The starting design was a 122-residue nanobody (VHH) set against a plasmid stabilization protein from the Microgenomates group.

Target sequence, possibly a single domain of the protein: MYSLTYSPRAQKALRKLPKEYQSLILKKLAALRDNPKPRGYDKIAARMPPLYRIRIGDYRVFYFIDEQLKEVIVVDVKRRTTQTYRH

Starting nanobody: QVQLQESGGGLVQAGGSLRLSCAASGTIDDFLEMGWYRQAPGKEREFVATISSGGDTNYADSVKGRFTISRDNAKNTVYLQMNSLKPEDTAVYYCAVGVGLVGRVSMRPLYWGQGTQVTVSS

Backbone model:
């Protein structure tokens, strides 16, 4: 089972979300302790160490995995960029 | 990826000063911090200083008031100004890039430089 840690940026981003999204995202993040590569994960392969992301509703969560220490480090939470095609 | 190259190390007498530089190649995400660590012979590598992308700094107690970390975002470079050097400051100094963690003083390093030797003679 992996430990789950946060950067200050990720913690701050989570605190600013509407409460219903906070609960959903925290539940999905807790599941990363059991499986850090859940169905639907992405690997941003051009990076070393690899940066991983999962989509949760309108948000994307970015994290690193340290396999040696069994640690998941959440580094950012961003809302999906929605281009407004009328602008 | 990020590659880090330190410079500015050397031999200096106690009470002297040195300025270390670390140039980063590639893009450093704004959620990453830059910092300095050092390792004396026979000892574990230890935290010296960090600076966030927003300019927030932290220092090890042993260097507070003597060392100053700064960065030049245009040059993608971090500096360590070391004043009032002591023989105990003798070490290999490593530039590092990593992620800050809630509840920790230092960062979690992800990238390391090759190191630059600083020797302070008595």
């Amino acid at each position: 089972m992996y430990s789950l840690t946060y950067s200050p940026r990720a913690q701050k981003a989570l605190r600013k979300l509407p409460k219903e999204y906070q609960s959903l995202i925290l539940k999905k993040l807790a599941a990363l302790r059991d499986n850090p590569k859940p169905r639907g994960y992405d690997k941003i392969a051009a990076r070393m160490p690899p940066l991983y992301r999962i989509r949760i509703g309108d948000y994307r969560v970015f994290y690193f995995i340290d396999e040696q220490l069994k640690e998941v480090i959440v580094v950012d939470v961003k809302r999906r960029t929605t281009q407004t095609y009328r602008h | 990826q990020v590659q880090l190259q330190e410079s500015g190390g050397g031999l200096v007498q106690a009470g002297g000063s040195l300025r270390l530089s670390c140039a980063a190649s590639g893009t450093i995400d704004d959620f990453l911090e830059m910092g300095w660590y050092r390792q004396a012979p026979g000892k574990e590598r230890e935290f010296v200083a960090t600076i966030s992308s927003g300019g927030d700094t932290n220092y090890a107690d042993s260097v507070k008031g003597r060392f100053t970390i700064s960065r030049d975002n245009a040059k993608n470079t971090v500096y360590l100004q070391m004043n009032s050097l002591k023989p105990e400051d003798t070490a290999v100094y490593y530039c590092a890039v990593g992620v800050g963690l809630v509840g920790r003083v230092s960062m979690r390093p992800l990238y390391w430089g090759q190191g630059t030797q600083v020797t302070v003679s008595s």

The nanobody lay across the target's strands and their adjoining loops. Binder F31 in CDR1 and V99 and L110 in CDR3 covered a hydrophobic patch formed by target P49, F64, I73 and V75. Binder V102 paired its backbone with that of target Y6, while binder Q1 and Y111 met the loop carrying target M48. Salt bridges joined binder D29 to target R47, binder D30 to target R9, and binder R108 to target D66 and E71.

Every structure and every effect on binding here was computed, not measured, and reflects a prediction model's judgment of the interface. Numbering runs sequentially along each chain, not by an antibody scheme, and residues belong to the binder unless marked as the target's. Each trial was built on, and compared with, the best design so far, called the template.

Trial 1 made F31I, and predicted binding was reduced. The phenylalanine had rested against target F64 and V75, whereas the variant could not be placed reliably. A shorter, branched side chain probably covered this patch less well than a ring, despite being hydrophobic too.

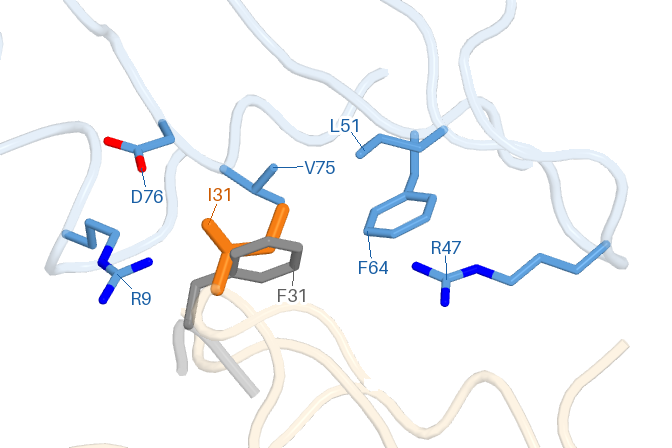
F31I, with the old side chain in gray, the new one in orange, and target residues including F64 and V75 in blue. Dashes in these pictures mark polar contacts in a single prediction; the discussion ignores those that don't recur across predictions.

In trial 2, D29Q/D30Q/L110A lowered predicted affinity. The substitutions removed the charges that had paired with target R47 and R9 and trimmed the leucine lying on target P49 and F64. No dependable pose emerged, and the cost could not be divided between lost charge and lost bulk.

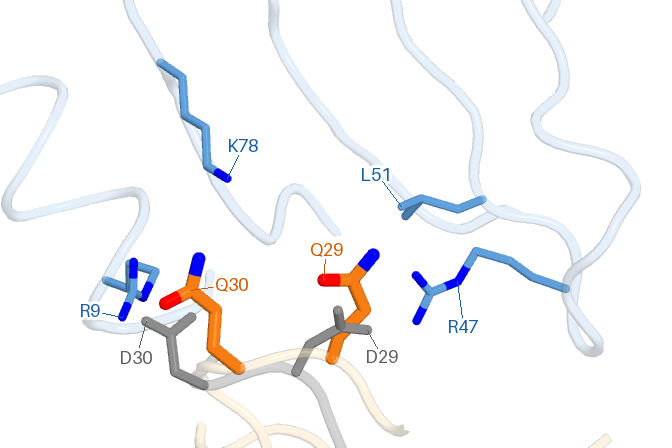
D29Q and D30Q laid onto the template's pose, near target R9 and R47.

The F31D/G100K/L101I variant of trial 3 was predicted to bind far more weakly. G100 and L101 had only grazed the target around Y6 to P8, while F31 had sat on target F64 and V75. A carboxylate on that nonpolar surface was the likeliest problem, although the variant gave no trustworthy structure to confirm it.

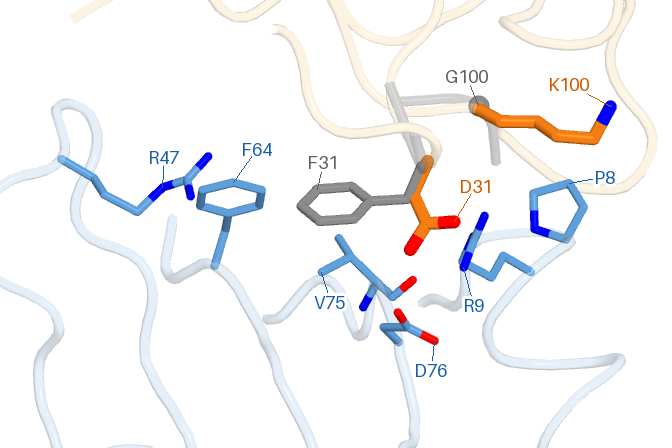
F31D and G100K overlaid on the template's pose, with target P8, F64 and V75.

Trial 4 made F31Y/L101I/L110W, and predicted binding was improved. Y31 kept the contacts with target F64 and V75, reached target R9 and L51, and hydrogen-bonded to target D76. I101 settled against target T5 and I73. W110 still covered target P49 and F64, adding target I73 and a hydrogen bond to target D66.

Both new aromatics carry a polar group, which plausibly suited a hydrophobic patch edged with aspartates, though no substitution was tested alone. Elsewhere, L32 met target F64, while Q1 left target M48, V99 left target V75, and D30 lost its salt bridge to target R9. This variant became the template.

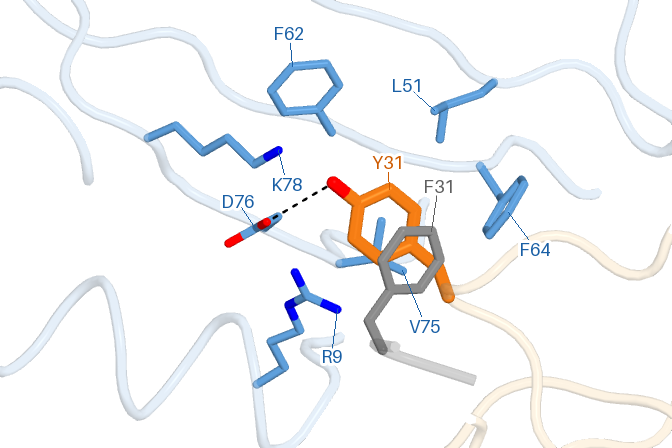
F31Y among target R9, L51, F64, V75 and D76.

With D29I/I101E/V102N in trial 5, predicted affinity fell sharply. D29 had by now been only loosely in touch with the target, but I101 had leaned on target T5 and I73, and V102 on target Y6, S7, P8 and Q11. Making both CDR3 side chains polar may have undone that part of the interface, though the variant's pose was too uncertain to tell.

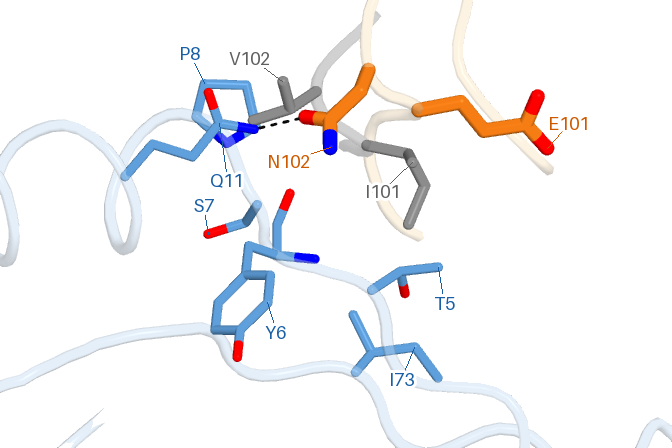
V102N and I101E beside target T5, Y6, P8 and I73.

Trial 6, G100K/I101T/W110D, was predicted to destabilize the complex. K100 stayed marginal, and T101 kept target I73 but not target T5. D110 held no lasting contact where the tryptophan had spanned target P49, F64 and I73. A small acid was probably a poor match for that surface and for nearby target D66.

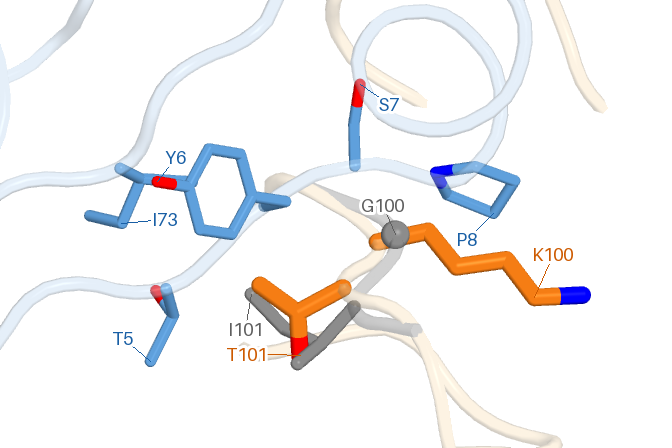
I101T and G100K with target T5 to P8 and I73.

Y111Q, alone in trial 7, reduced predicted binding. The tyrosine had lain against target P49, whereas glutamine merely brushed target M48. Aromatic rings stack well on proline, which may explain the preference. Farther away, Y31 lost target R9 and D76, and a new salt bridge from R104 to target E71 evidently did not compensate.

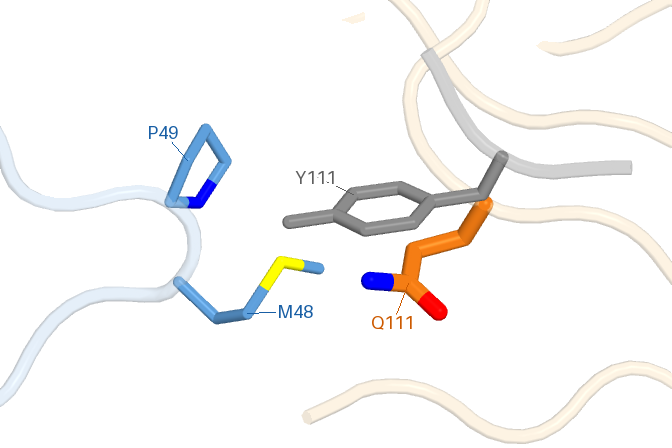
Y111Q next to target M48 and P49.

Trial 8 tested Y31W, which was predicted to bind more weakly. The tryptophan touched target R47, L51 and V75 but gave up target R9, F64 and the hydrogen bond to target D76. W110 also lost its hold on target D66 and I73, although D30 regained target R9. The larger ring seemed to fit the site less well than tyrosine.

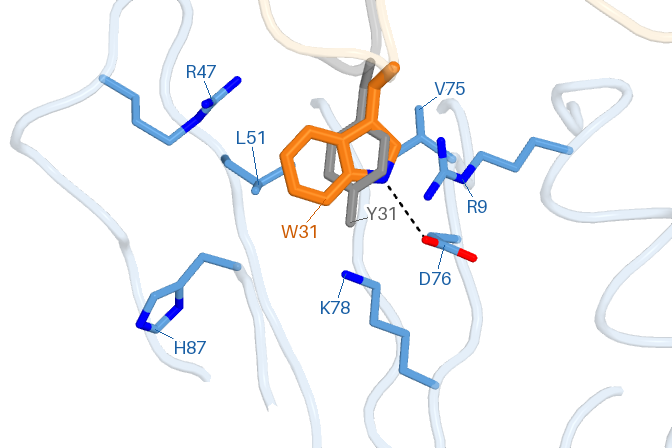
Y31W among target R9, R47, L51, V75 and D76.

For G100R/I101L/W110L in trial 9, predicted affinity was lower. R100 reached target P8, but L101 only skimmed target T5 and I73. L110 stayed on target P49 and F64 without the contact to target I73 or the hydrogen bond to target D66. This suggested that the CDR3 substitutions of trial 4 had contributed, with the caveat that the arginine might itself have done harm.

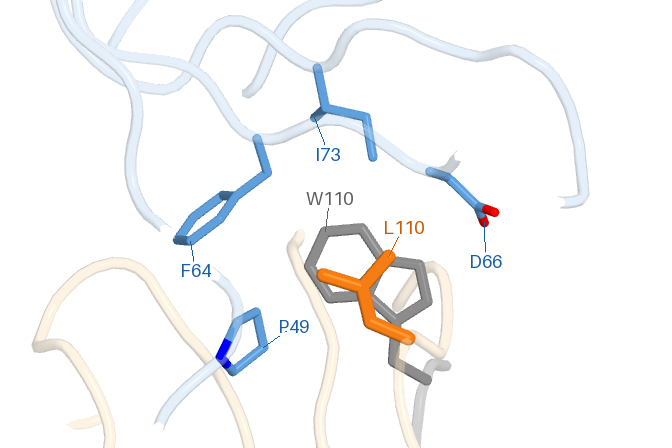
W110L facing target P49, F64, D66 and I73.

Trial 10 combined Y31W/G100S/V102I, and predicted binding was reduced. This time W31 kept the hydrogen bond to target D76, I102 reproduced the valine's contacts, and S100 met target P8. As in trial 8, however, position 31 lost target F64, and W110 lost target I73 and its bond to target D66. The repetition pointed to W31 as the likely cause.

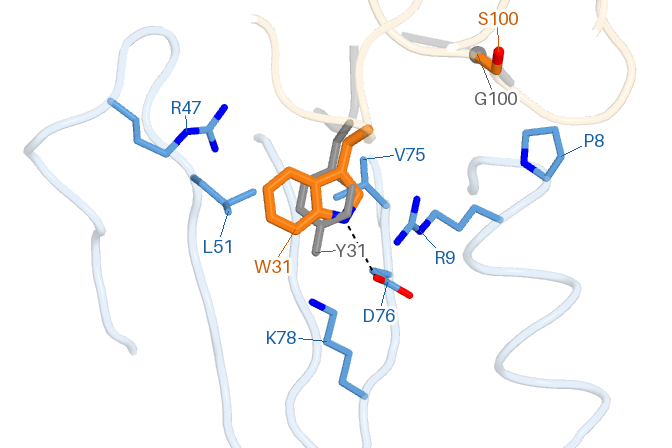
Y31W and G100S with target P8, R9, L51, V75 and D76.

In trial 11, Y31I/G100R/W110L was predicted to destabilize the complex greatly. I31 retained target R9, F64 and V75 but no longer reached target L51 or D76, and L110 covered only target P49 and F64. R100 again touched target P8, apparently a small return for shrinking both aromatics and removing their hydrogen bonds.

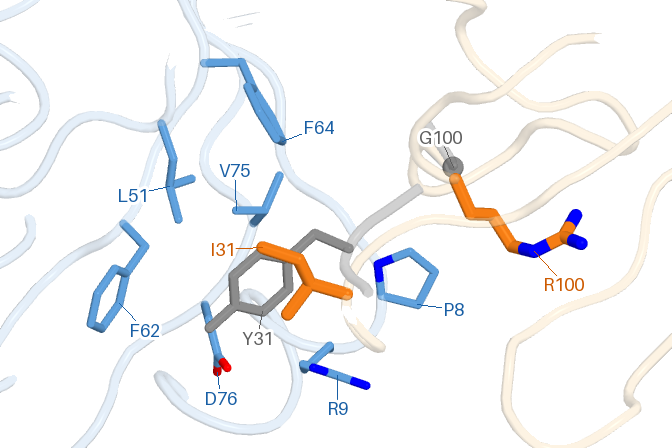
Y31I and G100R with target P8, R9, F64, V75 and D76.

Trial 12 made V102R, and predicted affinity was lower. The backbone hydrogen bond to target Y6 survived, as did contact with target Q11, but packing against target S7 and P8 disappeared, and I101 came off target T5. Backbone pairing thus seemed to need a compact nonpolar side chain alongside it.

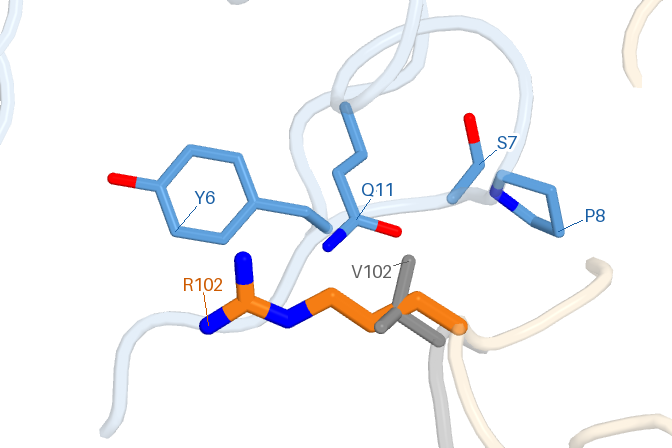
V102R beside target Y6, S7, P8 and Q11.

D30M/L32V/V99T in trial 13 left predicted binding essentially unchanged. M30 lay along target R9, V32 kept target F64, and T99 touched target F64 as well as I73. W110 lost its bond to target D66 and its contact with target I73, which R108 picked up. Gains and losses may have cancelled, and the template stayed as it was.

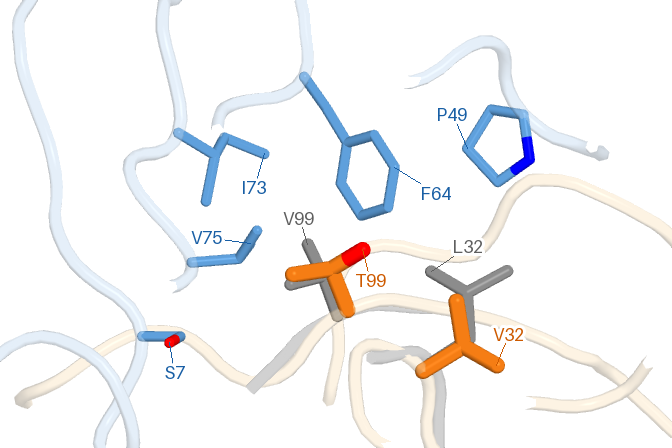
V99T and L32V near target P49, F64, I73 and V75.

The V99F variant of trial 14 was predicted to bind more weakly. Phenylalanine added target F64 to the existing contact with target I73, but I101 lost target I73 and W110 lost its hydrogen bond to target D66. Since the similarly sized threonine had been tolerated in place of valine, the ring probably crowded its neighbors.

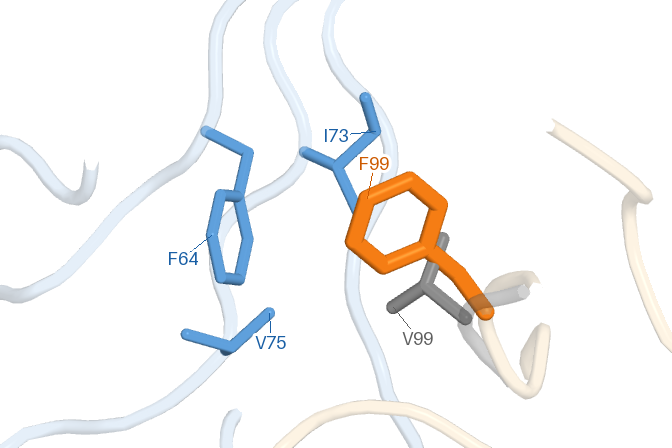
V99F against target F64, I73 and V75.

Trial 15 tested D29N, which was predicted to bind more tightly. The aspartate had hovered near target R47, L51 and F64, whereas asparagine rested on target F64 and formed a main-chain hydrogen bond with target M48. Its neighbors engaged too: T27 paired its backbone with target M48, I28 made a backbone hydrogen bond to target R47, and D30 formed a salt bridge with that arginine. Removing a charge beside nonpolar residues may have let CDR1 settle along the target loop. Although I101 lost target T5, this variant became the template.

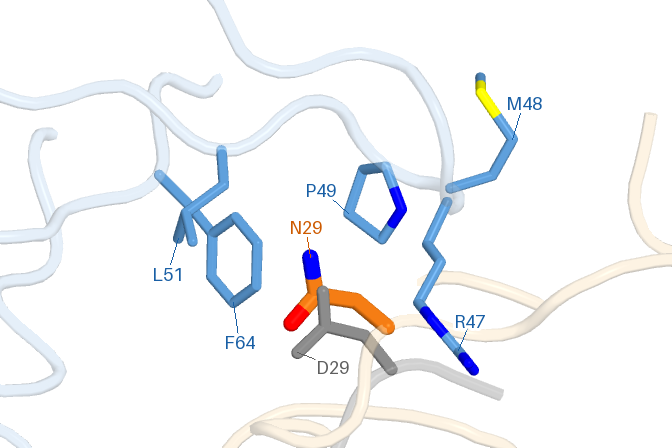
D29N beside target R47, M48, P49 and F64.

With Y31G/I101L/W110L in trial 16, predicted binding was greatly reduced. Glycine left nothing to fill the tyrosine's site among target R9, L51, F64, V75 and D76, and leucine offered less surface than W110 to target P49, F64, I65 and D66. The variant had no reliable placement, but the result echoed trial 11, where both aromatics were also removed.

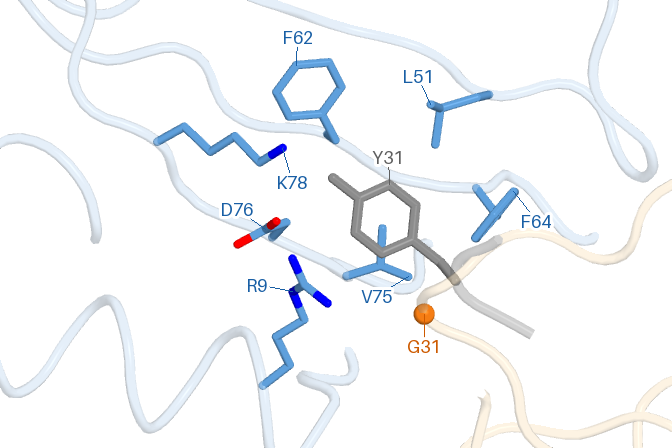
Y31G among target R9, L51, F64, V75 and D76.

Trial 17, T27R/N29G/G100N, was predicted to stabilize the complex. R27 and G29 both kept their backbone bonds to target M48, so those did not require the asparagine side chain. R27 lay against target R47 despite their like charges, and N100 remained peripheral. V2 gained target P49 and I101 recovered target T5, while position 29 lost target F64 and I28 lost its bond to target R47. Arginines can stack, and glycine may have eased the loop's bend, but the contacts did not single out a cause. All three substitutions entered the template.

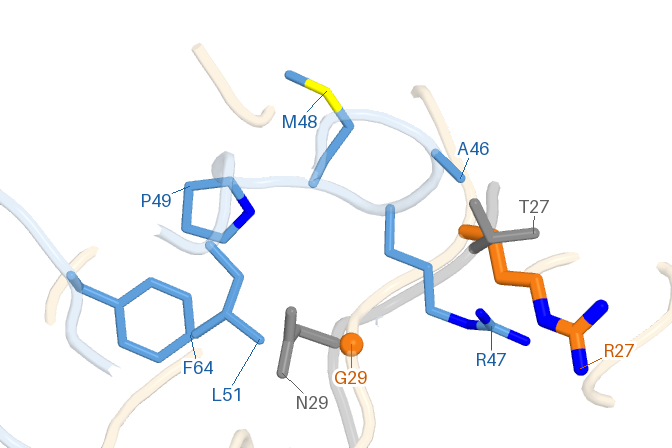
N29G and T27R along target R47, M48 and P49.

In trial 18, R27S/Y31V/I101V gave a much lower predicted affinity. S27 scarcely reached target R47 and M48 and lacked the backbone bond. V31 held only target F64 and V75, while V101 kept target T5. L32 came away from target P49 and V102 stopped packing against target Y6, though D30 bonded to target R9. The CDR1 substitutions were the likelier cause, consistent with earlier losses of the ring at position 31.

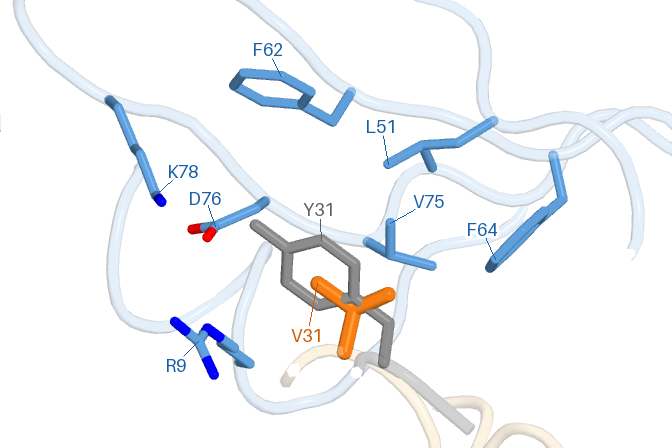
Y31V with target R9, L51, F64, V75 and D76.

The best design overall came from trial 17. It carried T27R/D29G/F31Y/G100N/L101I/L110W relative to the start and was predicted to bind far more tightly, with a confidently modelled interface.

Final sequence: QVQLQESGGGLVQAGGSLRLSCAASGRIGDYLEMGWYRQAPGKEREFVATISSGGDTNYADSVKGRFTISRDNAKNTVYLQMNSLKPEDTAVYYCAVGVNIVGRVSMRPWYWGQGTQVTVSS

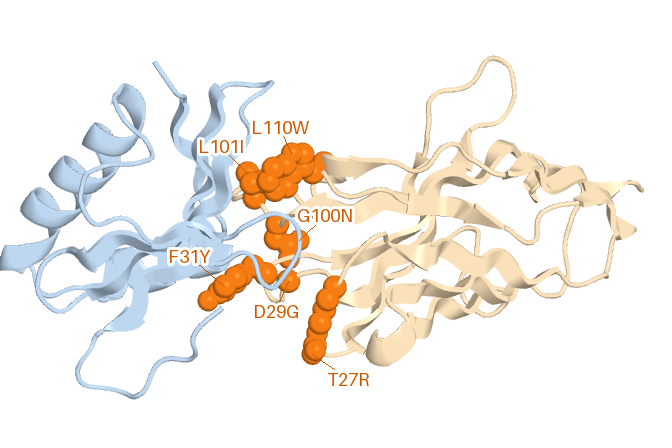
The final complex, with the target in pale blue, the binder in pale orange, and side chains that differ from the start as orange spheres.

The predictions favored a binder that covered the hydrophobic patch around target F64 with aromatics able to hydrogen-bond at its rim: Y31 toward target D76 and W110 toward target D66. Position 31 gave the clearest evidence, since isoleucine fell short of phenylalanine and tryptophan fell short of tyrosine as single substitutions. Support for W110 came only from combined substitutions. Y111 on target P49 was also worth keeping.

Around these, the predictions favored modest side chains: a small branched residue at 99 against target I73, isoleucine at 101 by target T5, and valine at 102, with its backbone paired to target Y6. CDR1 did best with its backbone bonded to target M48, with asparagine or glycine at 29 and, alongside the glycine, arginine at 27. Position 100 stayed at the margin, and the starting CDR1 salt bridges were absent from the final interface. The changes to avoid, by these predictions, were removing or enlarging the ring at 31, shrinking 110, giving up the ring at 111, adding bulk at 99, and placing charged or polar side chains at 101 and 102.